# Side-chain replacements in a minibinder against a helix-turn-helix protein

The target was a putative DNA-binding helix-turn-helix protein from Candidatus Terasakiella magnetica, possibly a single domain of it.

Target sequence: MNKGEFIKIAQFLTGEKEKWLDQMHVLTQISKPHLVSYGKGERDIPNVHALFLRHMYYLLKVYPDLYVDLNVLMRKPVTCDETLPNYKDISQKTALLGKIKSLEQQLRKIHRLSDIDKSNDD

Starting binder: MSRRRRRRRRREAIERQIEILEEMLEEAEEELEELENSDDPDEDLIQSIKNLIRVIKLHIRLLRRL

Folding the sequences together gives this model.
Amino acid sequence: MNKGEFIKIAQFLTGEKEKWLDQMHVLTQISKPHLVSYGKGERDIPNVHALFLRHMYYLLKVYPDLYVDLNVLMRKPVTCDETLPNYKDISQKTALLGKIKSLEQQLRKIHRLSDIDKSNDD
Amino acid sequence: MSRRRRRRRRREAIERQIEILEEMLEEAEEELEELENSDDPDEDLIQSIKNLIRVIKLHIRLLRRL
Repeated sequence: MNKGEFIKIAQFLTGEKEKWLDQMHVLTQISKPHLVSYGKGERDIPNVHALFLRHMYYLLKVYPDLYVDLNVLMRKPVTCDETLPNYKDISQKTALLGKIKSLEQQLRKIHRLSDIDKSNDD
Repeated sequence: MSRRRRRRRRREAIERQIEILEEMLEEAEEELEELENSDDPDEDLIQSIKNLIRVIKLHIRLLRRL
């Protein structure tokens, strides 16, 4: 995975450029120094991390309801003391999903411009 | 869109994601073993892959409940 693909995926998953680093850390548990290095192209992204990032990108793009359902379930308390992903930012993921759905609705309106013209003739 | 067709597509998507994650898990466990056995292991990378394995396992578990 090159830095261009990494940046594209990171922006899509986080929806916010300014806080992308913190949000990516929460989503992936990749350290912030490694995330910075991947964005600059200074370090090669491990193959398994690249596969997981592509998986998350596909899931959010194609099956956003499934992505949200997973994140809701992951917010439930874990009694273990392990370093599970912190999903306190689930509201941010919900906001990202809302932005994606709004963009999808806008895209549908664009694709239906000719259909809207036909409907207006009714 | 029919309710049955939407439900079928969701189930098929869930099954596909589980299969992909199981393959990822195997690759991540292999990579972790290689890094832990290396002569000068990158401790931050090792911890990152351990965390990824936990996230992948959690995703598989949750998808099976959906």

The site combined a largely hydrophobic helical surface, including target V48, L51, F52, H55, L66 and L70, with a more polar edge around target Q29, S31 and H34. The 66-residue binder lay against it with two helices. Nothing here was measured: the structures were computed, and every effect on binding was inferred from how the modelled interface was rated. Each mutant was made from, and compared with, the best design so far, called the parent. Replacements always refer to the binder.

## Target H55 and the polar edge

In Q17N/S48D, binder Q17 on helix 1 had hydrogen-bonded to target H55 and rested against H55 and L59, while binder S48 on helix 2 had hydrogen-bonded to target H49. The pair gave a large gain in predicted affinity and became the parent. N17 kept only its packing with target H55. D48 lay against target I30 and hydrogen-bonded to H34 and the S31 backbone, and binder N51 gained a hydrogen bond to the target Q29 backbone. Better anchoring at the polar edge was a plausible cause, although neither replacement was tested alone.

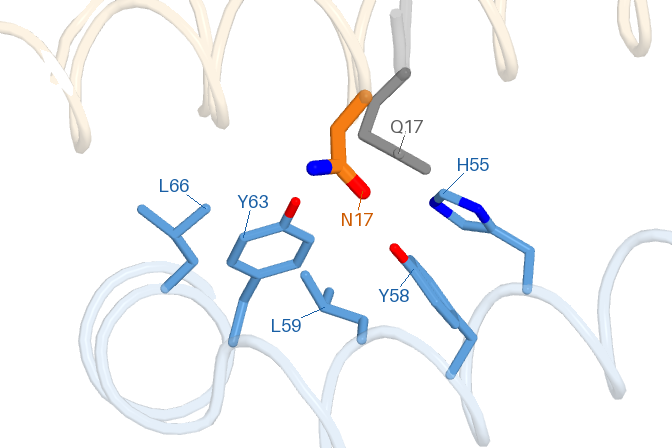
Q17N near target H55, Y58 and L59, with the old side chain gray, the new one orange and target residues blue. These views use one predicted model apiece and draw its polar contacts as dashes; only those that persist from model to model count as bonds in the text.

D48L/L52Y changed that aspartate along with binder L52, which sat among target V48, H49 and F52. Severe impairment of modelled binding followed, and the mutant could not be placed reliably. Leucine could not make the aspartate's side-chain hydrogen bonds, and tyrosine may have been too large for the space L52 filled.

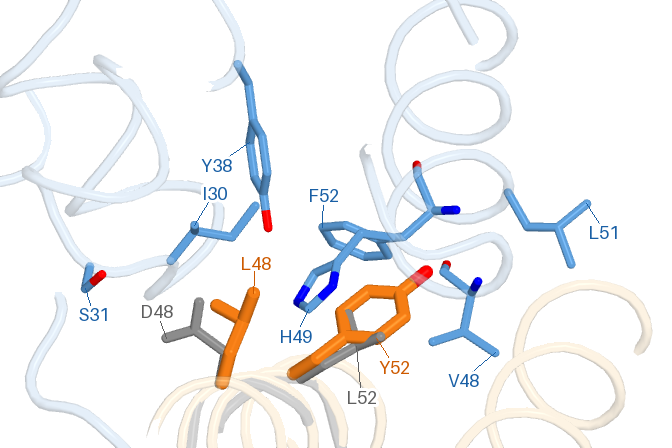
D48L/L52Y near target I30, S31, V48, H49 and F52.

## Central and outlying helix positions

E31R/H59M replaced binder E31, which grazed target V48, and binder H59, which lay against target F52, M56 and M74. Predicted affinity went down. R31 remained marginal, while M59 met target F52, L59 and L70 in a shifted pose. Binder I14 and A28 lost their contacts with target L66 and V48, so poorer seating of helix 1 may have outweighed the new packing.

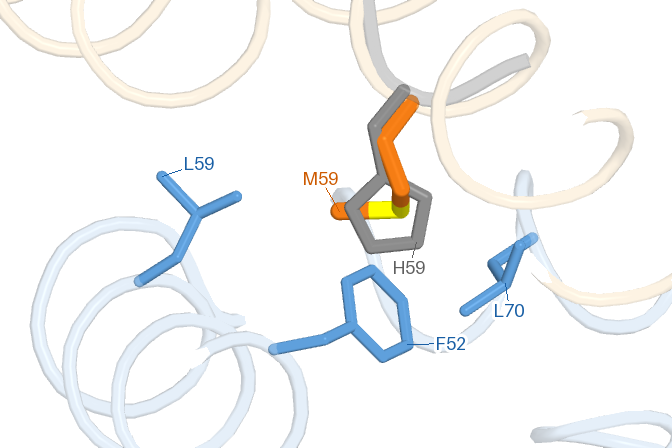
H59M with target F52, L59 and L70.

A13L/R54K altered binder A13, which touched target Y63, and binder R54, which had no lasting target contact. Assessed against the target, it showed a loss in computed affinity. L13 still touched Y63 and K54 still found no steady partner, so the contacts did not explain the loss.

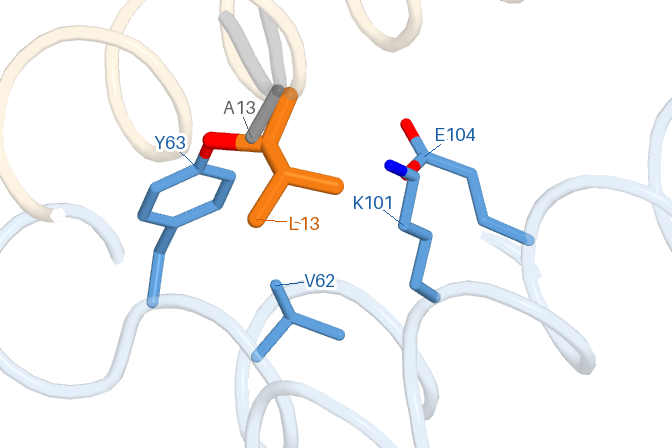
A13L near target V62 and Y63.

## Polar side chains on both helices

N17P/D48S replaced the asparagine beside target H55 and the aspartate bonded to target S31 and H34. In their presence, predicted binding appeared greatly diminished, and no dependable binding mode emerged. Serine had been compatible with a defined interface in the starting design, which cast suspicion on proline, a residue that disrupts helical backbone bonding. Losing the aspartate may have added to the damage.

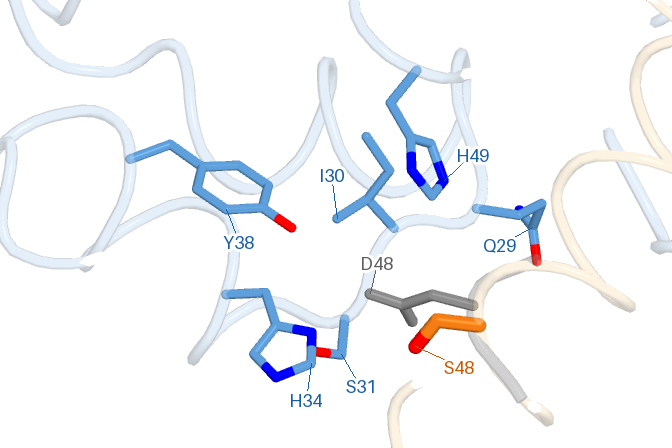
D48S near target I30, S31, H34 and H49.

R10F/N51E removed binder R10, salt-bridged to target D69, and binder N51, which touched target Q29 and bonded to its backbone. This was a large predicted regression from the parent, with the binder's position left uncertain. Phenylalanine could not pair with an acid, and glutamate lacked the hydrogen-bond donor of asparagine, so either could have been responsible.

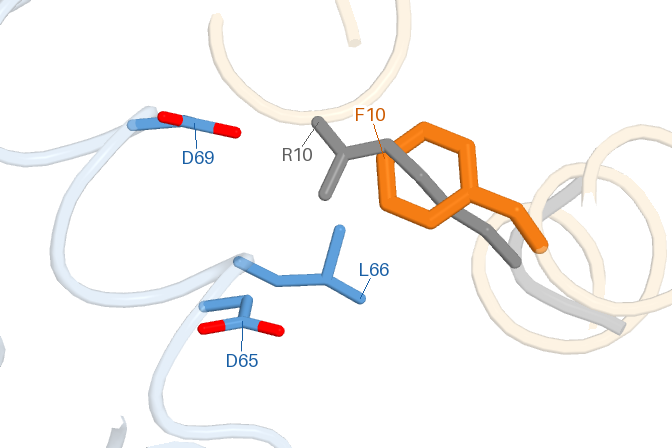
R10F near target D65, L66 and D69.

## Helix 1 and its partners on helix 2

In L21M/E31Q, binder L21 had rested on target H55 and binder E31 had skimmed target V48. The outcome was a loss in predicted affinity. M21 reached target F52 as well as H55, and Q31 stayed peripheral. The added contact did not account for the decline, though methionine's greater flexibility may have carried a cost.

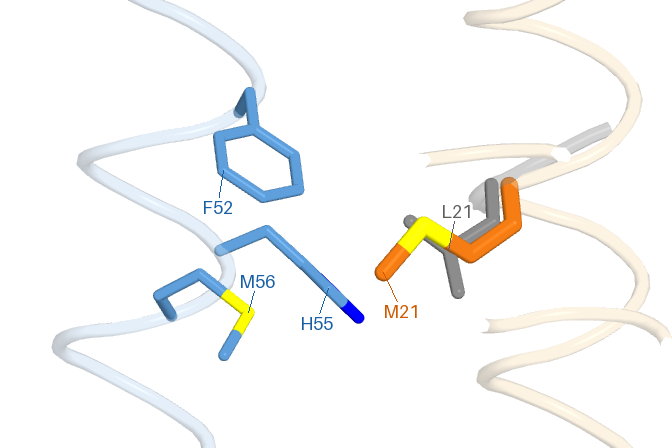
L21M with target F52, H55 and M56.

E27M/I56Y replaced binder E27, at the fringe of target V48 and L51, and binder I56, which lay on target F52. Modelled binding was strongly impaired. M27 settled on target L51 and Y56 stayed on F52, but binder M24 lost target F52, binder L52 lost target H49, and binder N51 lost its backbone hydrogen bond. The bulky tyrosine may have pushed its neighbors out of place.

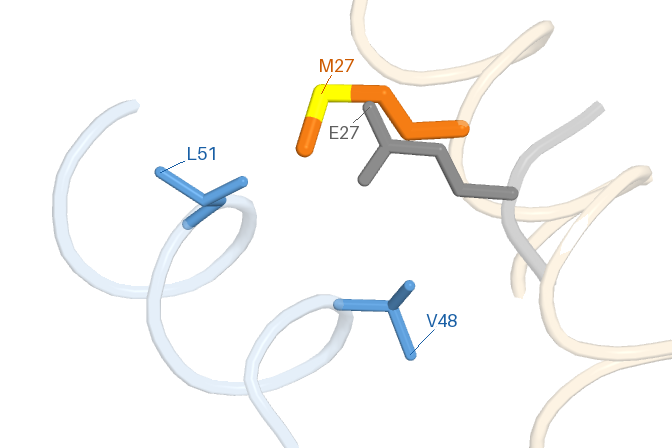
E27M beside target V48 and L51.

E27M/I49A paired the same methionine with shortening of binder I49, which rested against target H49. Predicted affinity fell. The pose shifted, M27 contacted target V48, L51 and H111, A49 hardly reached H49, and binder A28 left target V48. Extra hydrophobic contact at position 27 had thus not rescued either mutant, and the smaller loss here suggested that I56Y was more disruptive than I49A.

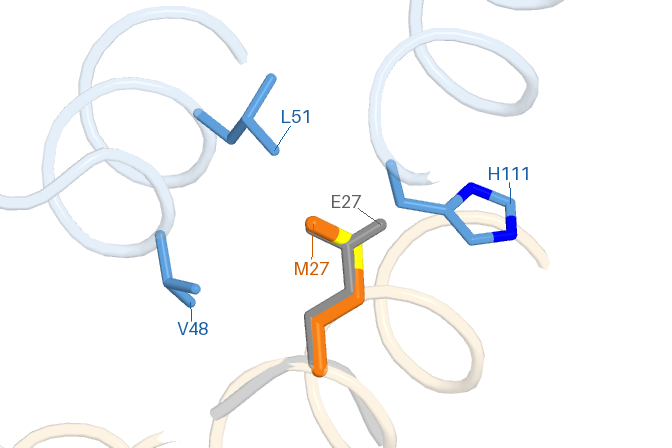
E27M with target V48, L51 and H111.

R10K/E27D kept both charges while changing binder R10, the partner of target D69, and the marginal binder E27. Against the target, it registered a loss in computed affinity. K10 held no steady contact, whereas D27 brushed target V48 and L51 as before. The missing salt bridge was the likelier cause, suggesting that arginine's reach and broad charged group mattered.

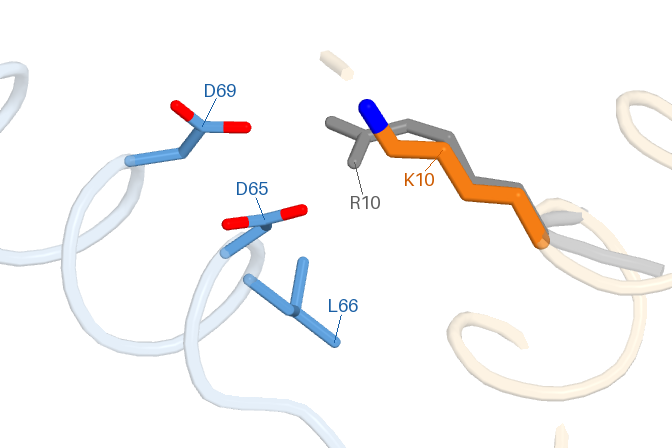
R10K near target D65, L66 and D69.

A13E/L21M changed binder A13, next to target Y63, and binder L21, next to target H55. With these present, predicted binding appeared much weaker. Both new residues kept the same partners, leaving the result unexplained by contacts. The loss exceeded that of L21M/E31Q, hinting that glutamate was poorly suited to the spot beside the tyrosine ring.

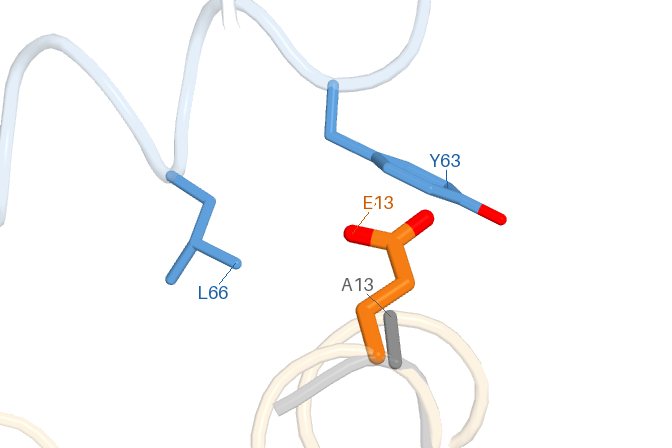
A13E near target Y63 and L66.

M24W/L58Y put aromatic rings in place of binder M24, nestled among target L51, F52 and H55, and binder L58, which touched target L84 and Y87. It was predicted to fall far behind the parent, and no trustworthy arrangement was found. Tryptophan may have overfilled a central position, but the tyrosine's share could not be separated.

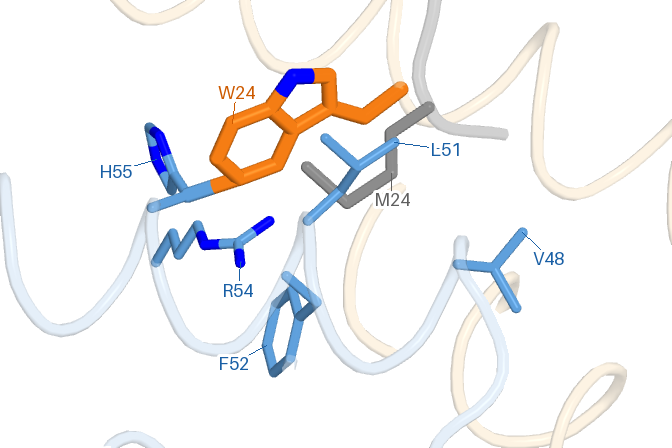
M24W near target L51, F52 and H55.

## The C-terminal half of helix 2

In I14F/L62Y, binder I14 had contacted target L66, and binder L62 had contacted target L73 and M74. Predicted affinity was near parity, and the parent was kept. In a shifted pose, F14 touched target Y63 and L66, while Y62 lay against L66, D69, L70 and L73 and hydrogen-bonded to D69. Binder I20 and L58 lost contacts, possibly offsetting these additions. This end of the interface seemed to have room for rings.

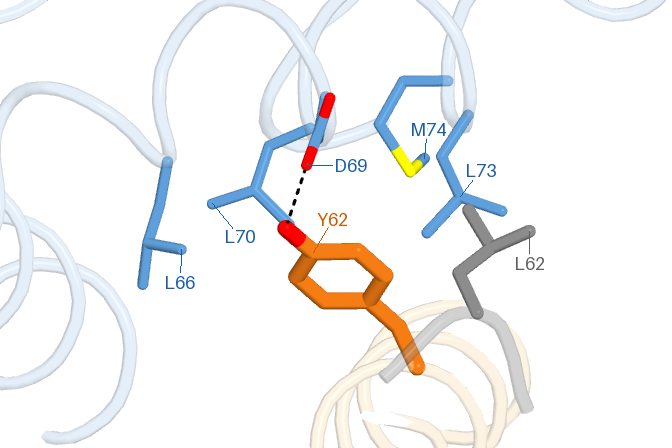
L62Y with target L66, D69, L70 and L73.

E27R/H59D reversed the charge of binder E27, near target V48 and L51, and replaced binder H59, set against target F52, M56 and M74. No net effect on modelled binding followed, so the parent stayed. R27 rested on target V48, and D59 exchanged the histidine's packing for a salt bridge to target R75. The new interactions may have roughly repaid those lost.

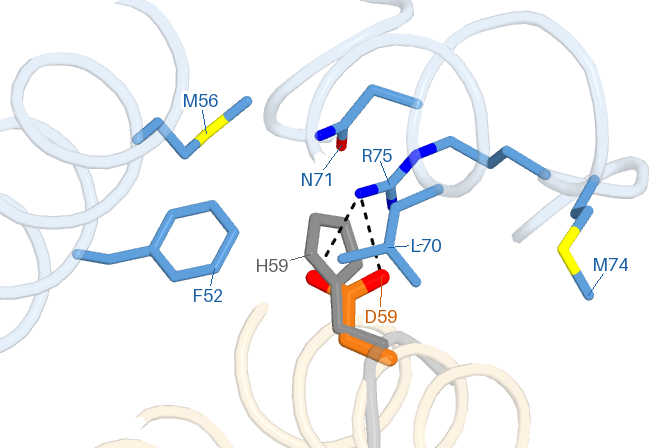
H59D near target F52, M56, M74 and R75.

V55S/L58S replaced binder V55, which met target Q29 and F52, and binder L58, which met target L84 and Y87. Predicted affinity dropped steeply, and the model could not settle on a placement. Two small polar residues probably removed too much hydrophobic surface, and serine also favors helices less than leucine does.

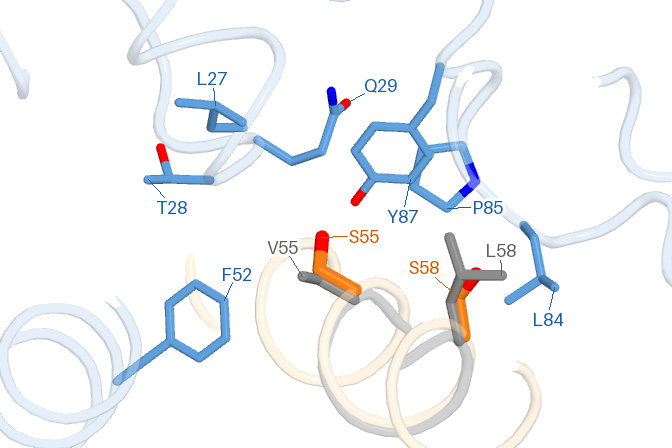
V55S/L58S near target Q29, F52, L84 and Y87.

## The central patch and the start of helix 2

M24I/L45E changed binder M24, among target L51, F52 and H55, and binder L45, which lay on target P46. It showed a gain in computed affinity and became the parent. I24 kept the methionine's partners, while E45 sat loosely near target H34, Y38, R43, P46 and H49. Binder R10 gained a salt bridge to target D65, and binder D42 lost one to target R43. A less flexible residue at position 24, or an acid near these polar and basic groups, may have helped.

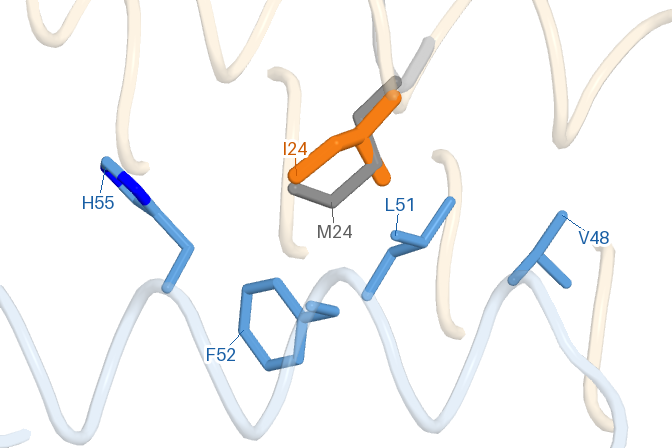
M24I with target L51, F52 and H55.

E45R/L58K placed positive charges at that glutamate and at binder L58, which now lay against target L70. In their presence, predicted binding appeared sharply reduced. The pose shifted, R45 only grazed target P46, and K58 touched target M74. Binder R10 lost its bridge to target D65, and binder D48 left target I30. Repulsion from target R43 and a charge on a hydrophobic surface were both plausible causes.

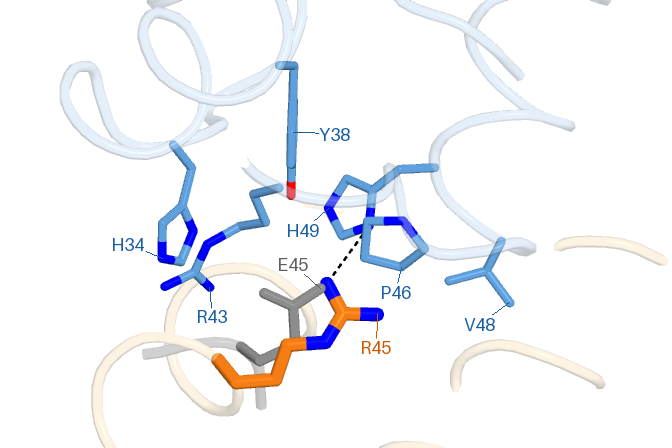
E45R near target H34, Y38, R43 and P46.

## The selected design

The best design carried Q17N/M24I/L45E/S48D. It was predicted to bind far better than the starting binder, with a confidently modelled interface.

Final binder: MSRRRRRRRRREAIERNIEILEEILEEAEEELEELENSDDPDEDEIQDIKNLIRVIKLHIRLLRRL

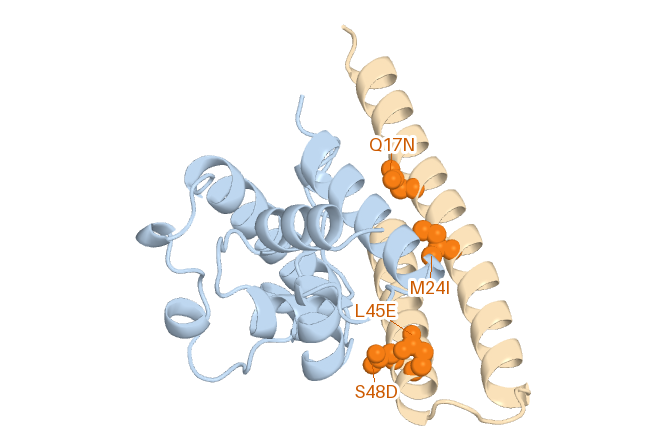
The final complex, with the target pale blue, the binder pale orange and side chains that differ from the start as orange spheres.

## What the target favored

Because replacements came in pairs, preferences at single positions remained inferences. The predictions favored medium-sized aliphatic residues over target V48, L51, F52 and H55, supplied by binder I20, L21, I24, I49, L52, V55 and I56, with binder L58 covering target L70. Around this core they favored polar partners: binder D48 for target S31 and H34, N51 for the target Q29 backbone, and N17 for target H55, to which it hydrogen-bonded in the final model. They also favored arginine at binder position 10 for target D65 or D69, alanine at 13 beside target Y63, and possibly an acid at 45 near target R43.

Aromatic rings at binder positions 14 and 62 were tolerated together, as was E27R/H59D, without predicted benefit. The predictions argued against pairs that put large rings at 24, 52 or 56, proline at 17, serine at 55, or tyrosine, serine or lysine at 58. They likewise disfavored pairs that introduced methionine at 21, 27 or 59, or gave up R10, D48 or N51. Added contacts alone were a poor guide to predicted affinity, especially when existing ones were displaced.